# Designing a minibinder for a PemK/MazF family toxin

The target is a type II toxin-antitoxin system PemK/MazF family toxin from Alphaproteobacteria.

Target sequence: MEGALADFSRDLGRGNNPWGEWPQQRQIWICRYGPGVEQPELAEKRAVVVVSRKRKRKLDLVTVVPLFKSKTGTPVRISLPPCPSKRFIREEMWARPDLVTSVSRRRLQRVSLRDEQGDIMGTFGASVAYSDWIALQTAMSRWLALSYLTMGNE

Starting binder sequence: PSVRIERVDDEGNVRVRIELNGAFAENADDDDDDPGTFLEFNIARRKRRRGLRLIRRYREQYIDANRRIIDQALAELEAAFDADDDDDQ

All structures and binding changes here are computed predictions, not experimental observations.

## Around the binder's first helix

The binder's R50, in its first helix, forms salt bridges with the target's D115 and D119 and a hydrogen bond with Q117. Would R50K strengthen predicted binding?

No, it weakens it, and the candidate has no reliable pose. Lysine keeps the charge, but probably cannot bridge these partners as arginine's branched tip does.

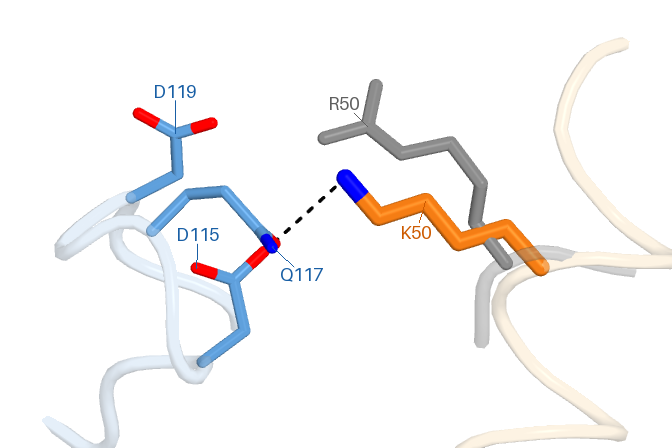
R50K beside the target's D115, Q117 and D119, with the old side chain gray, the new one orange and target residues blue. In every panel, a dashed line is a polar contact in that particular model; the text follows the consensus of the predictions, so the two can differ.

One turn along, the binder's R53 pairs with the target's E116. Is R53H bad news for modelled binding?

No, it is neutral, so the parent sequence stays. Histidine only grazes E116, suggesting that this salt bridge contributes little.

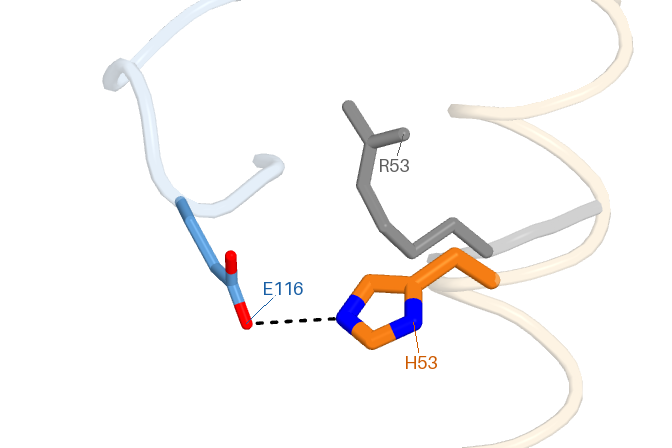
R53H beside the target's E116.

Farther down the helix, the binder's Q61 rests on the target's P82. Is Q61F a help, a hindrance or neither?

It is a predicted hindrance. Phenylalanine still rests on P82, and the binder's L39 gains contact with the target's L113, so the contacts do not explain the decline.

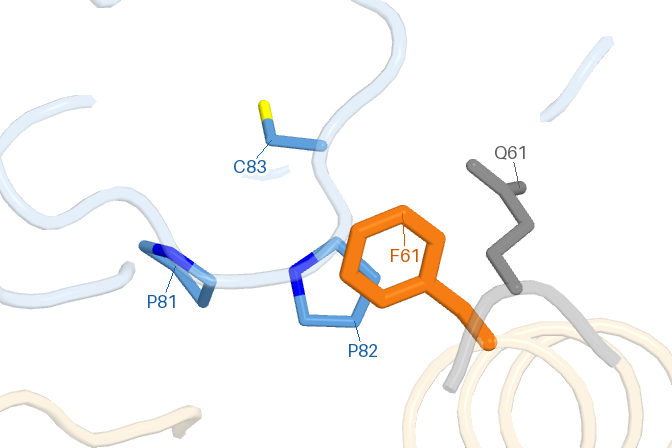
Q61F beside the target's P81, P82 and C83.

The binder's F41, in its third strand, lies against the target's L113, while R50 holds D115, Q117 and D119. Do F41L and R50L together weaken or strengthen the grip?

They weaken it in the model, and the pose shifts. L41 trades the target's L113 for M121, while L50 touches D115 and M121 with no salt bridges. Losing arginine's polar network is a plausible cause, but neither mutation is tested alone.

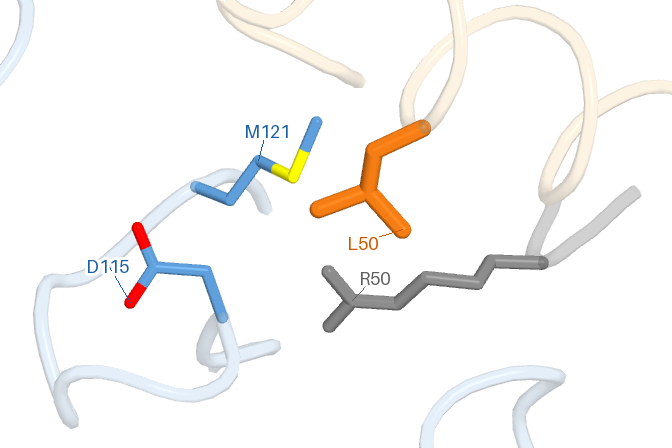
R50L beside the target's D115 and M121, with the old binder laid onto the new pose.

## The acidic loop and the strand that follows

The binder's loop residue D31 forms a salt bridge with the target's R26, and F41 covers the target's L113. Would D31E with F41D improve predicted binding?

No, it falls sharply, and no dependable pose emerges. D31E keeps its charge, whereas F41D puts a charge where a ring met a hydrophobic side chain. That makes F41D the likelier culprit, though the pair cannot be separated.

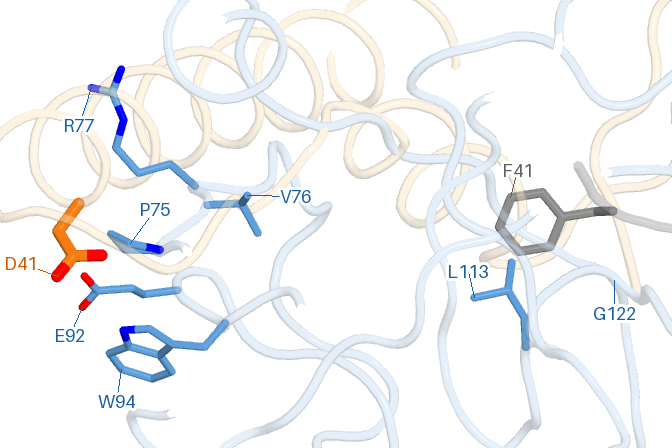
F41D laid onto the earlier pose, beside the target's P75, V76, R77, E92, W94, L113 and G122.

The binder's G36, in the same loop, only skims the target's G125, A126 and S127. Does modelled binding suffer with G36R?

No, it stays about level, and the mutation is not kept. Arginine merely brushes the target's Q27 and G125, so it probably finds no useful partner.

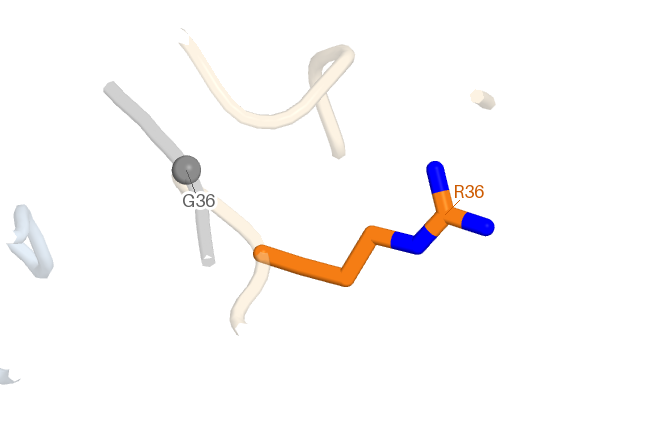
G36R, with no target residue close enough to draw.

Nearby, the binder's D34 hydrogen-bonds to the target's S127. What is the verdict on D34A?

It is a large predicted help, and this candidate becomes the parent sequence. Alanine makes only glancing contact with the target's R26 and S127, while the binder's L39 gains L113 as a partner. These changes hardly explain so large a gain; removing a charge from an aspartate-rich loop may help it settle.

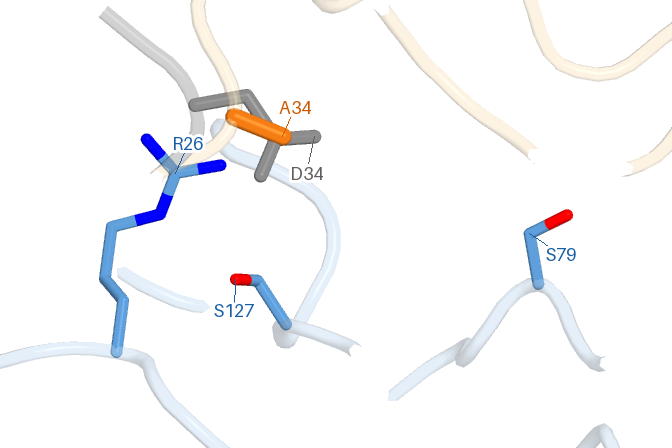
D34A beside the target's R26, S79 and S127.

## The binder's strands

The binder's R17, in the second strand, lies on the target's W19 and pairs with E21, close to the like-charged R110. Its F38, in the third strand, nestles against the target's R110, F124 and G125. Do R17N and F38W tighten or loosen the grip?

They loosen the predicted grip, and the pose shifts. N17 has no lasting contact. W38 keeps the backbone hydrogen bond to the target's G125 but leaves R110 and F124 for W19. Either the lost salt bridge or the larger ring could be responsible.

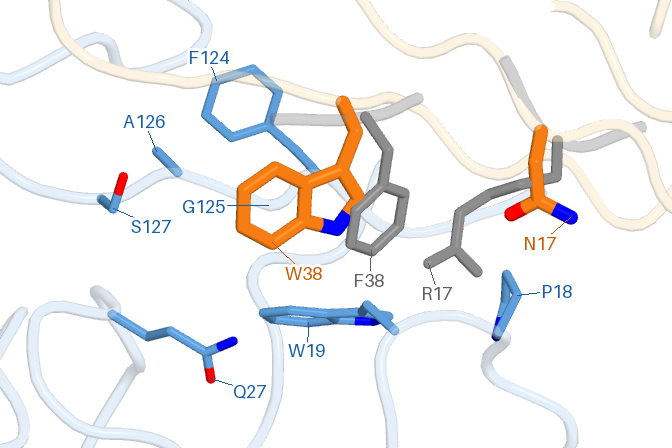
F38W and R17N, with the target's P18, W19, Q27, F124, G125, A126 and S127.

The binder's L39, in the third strand, touches the target's P81 and L113, while its D82, in the second helix, has no stable partner. Would L39P with D82A make predicted binding stronger?

No, it weakens. The pose shifts, P39 meets the target's F124, and the binder's F38 loses that contact. A82 stays out of the interface. Proline lacks a backbone NH and suits strands poorly, so it is the likelier cause, though this is not isolated.

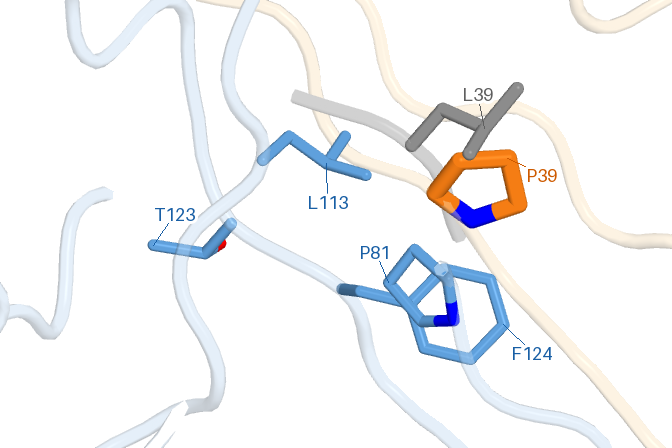
L39P beside the target's P81, L113, T123 and F124.

The binder's R17 contacts the target's W19 and E21, and its helical R57 pairs with the target's E116. Are R17K and R57Q bad news?

Yes, modelled binding suffers greatly. The candidate adopts a different pose, in which neither new residue keeps hold of the target. The arginines may help orient the binder, but their separate contributions are unknown.

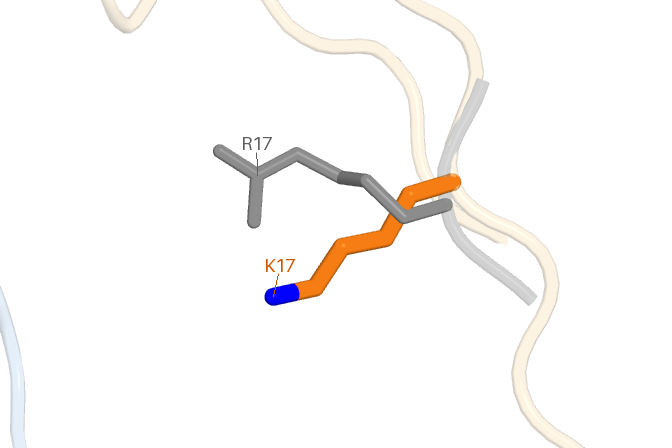
R17K, with the old binder laid onto the new pose and no target residue close enough to draw.

The binder's E40 touches and hydrogen-bonds to the target's W19, and pairs backbone to backbone with T123. Its G51, in the first helix, has no regular contact. Do E40S and G51A help, hinder or do neither?

They help in the prediction, and both join D34A in the parent sequence. S40 keeps only the backbone pairing, and A51 grazes the target's M121. As the pose shifts, the binder's L39, K47 and L54 gain the target's P84, M121 and R114, respectively. A smaller residue at 40 may let the strand seat better, and alanine may steady the helix, but this candidate cannot divide the credit.

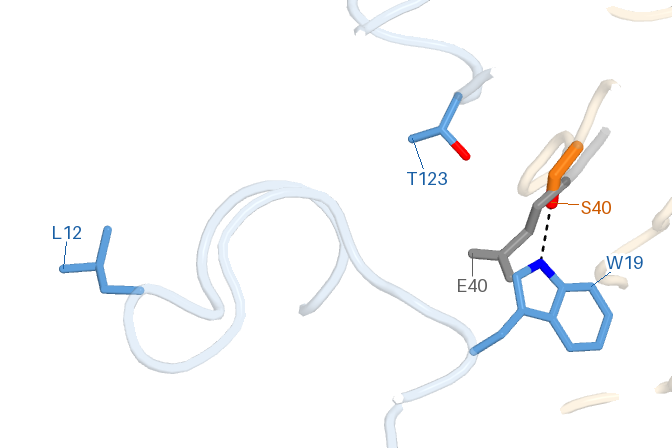
E40S beside the target's L12, W19 and T123.

## The third strand and its approach

The binder's F38 still sits against the target's R110, F124 and G125. Does F38K weaken or strengthen the grip?

It greatly weakens the predicted grip. The pose shifts, and lysine keeps the backbone bond to G125 while gaining a salt bridge with the target's E21. That apparently cannot replace the snug fit of phenylalanine's ring.

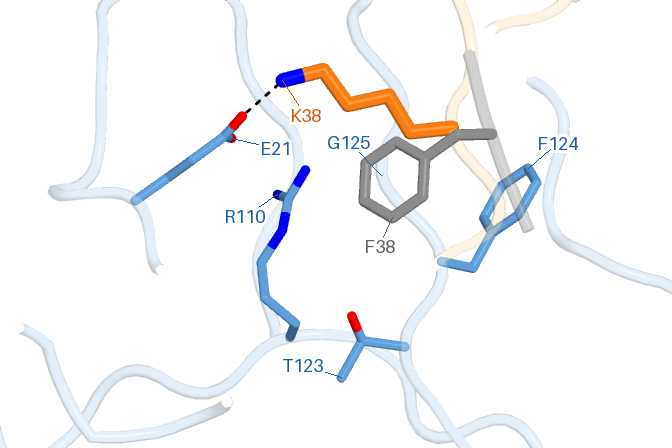
F38K beside the target's E21, R110, T123, F124 and G125.

The binder's loop residue P35 leans on the target's Q27. If P35H accompanied F38K, which removes the ring from R110 and F124, would predicted binding get stronger?

No, it is far weaker than for the parent sequence. The pose shifts, H35 scarcely reaches the target's R26 and Y130, and K38 again pairs with E21. Since F38K alone causes a large drop, it probably accounts for this one.

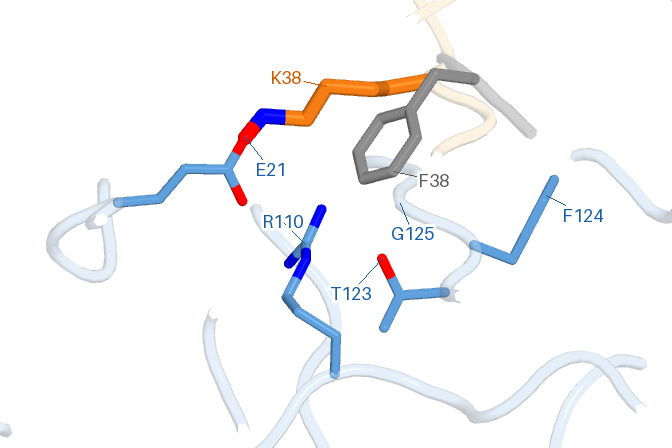
F38K in the paired candidate, beside the target's E21, R110, T123, F124 and G125.

The binder's S40 pairs with the target's T123 through the backbone. Is restoring glutamate with S40E bad news?

Yes, computed binding drops steeply. The backbone pairing survives, but the pose shifts: the binder's L39 and Y58 lose the target's P84, and L54 loses R114. With A51 unchanged, this isolates serine's advantage here, probably because its small, uncharged side chain allows better packing elsewhere.

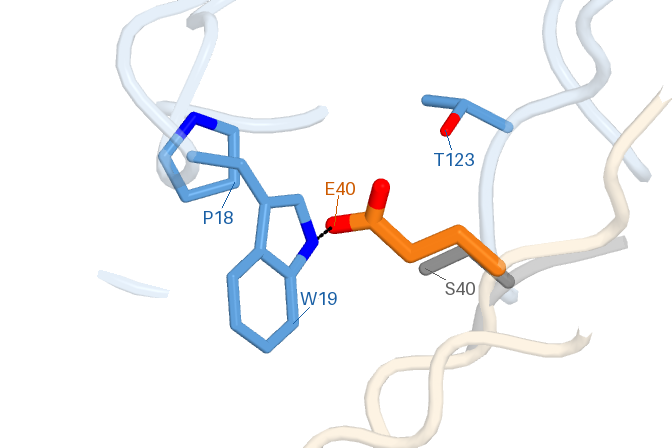
S40E beside the target's P18, W19 and T123.

The binder's P35 rests on the target's Q27. Is P35H alone a help, a hindrance or neither?

Neither, in the model, so the parent sequence stays. Histidine leaves Q27 and just brushes the target's S127. The proline contact seems dispensable, which supports blaming F38K in the earlier pair.

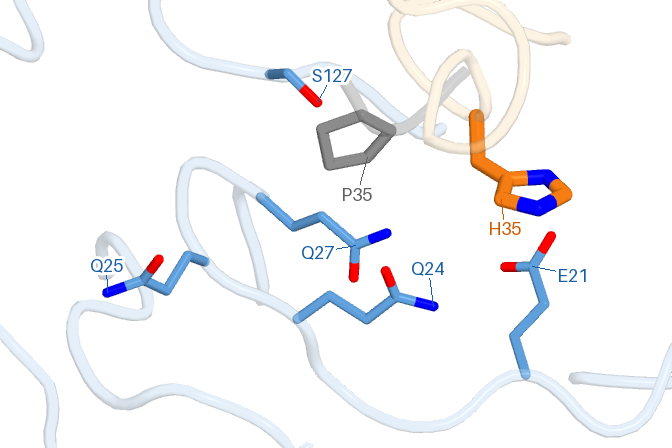
P35H beside the target's E21, Q24, Q25, Q27 and S127.

## The complex as a whole

The best design carries D34A, E40S and G51A. Its interface is confidently modelled, and its predicted binding is far better than at the start.

Final binder sequence: PSVRIERVDDEGNVRVRIELNGAFAENADDDDDAPGTFLSFNIARRKRRRALRLIRRYREQYIDANRRIIDQALAELEAAFDADDDDDQ

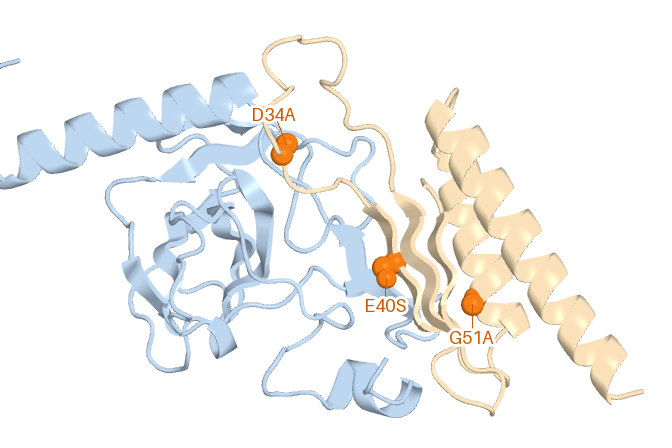
The whole final complex, with the target pale blue, the binder pale orange and side chains that differ from the start as orange spheres.

The predictions favor a binder strand whose positions 38, 40 and 42 pair with the backbone of the target's G125, T123 and M121. They favor phenylalanine at 38 against the target's R110 and F124, and a small serine at 40. Hydrophobic L39 and F41 also seem worth keeping, although they were changed only alongside other residues.

In the binder's first helix, the predictions favor arginine at 50 facing the target's D115 and D119, and glutamine over phenylalanine at 61. The binder's L54 and Y58 add packing, though neither was varied. In the loop, alanine is favored over aspartate at 34, while positions 35 and 36, like helical 53, tolerate the mutations tried.

The predictions argue against lysine at 38 or 50 and glutamate at 40. Less certainly, they discourage proline at 39, aspartate at 41 and replacing R17 and R57 together. A new salt bridge is not expected to make up for lost packing along the strand.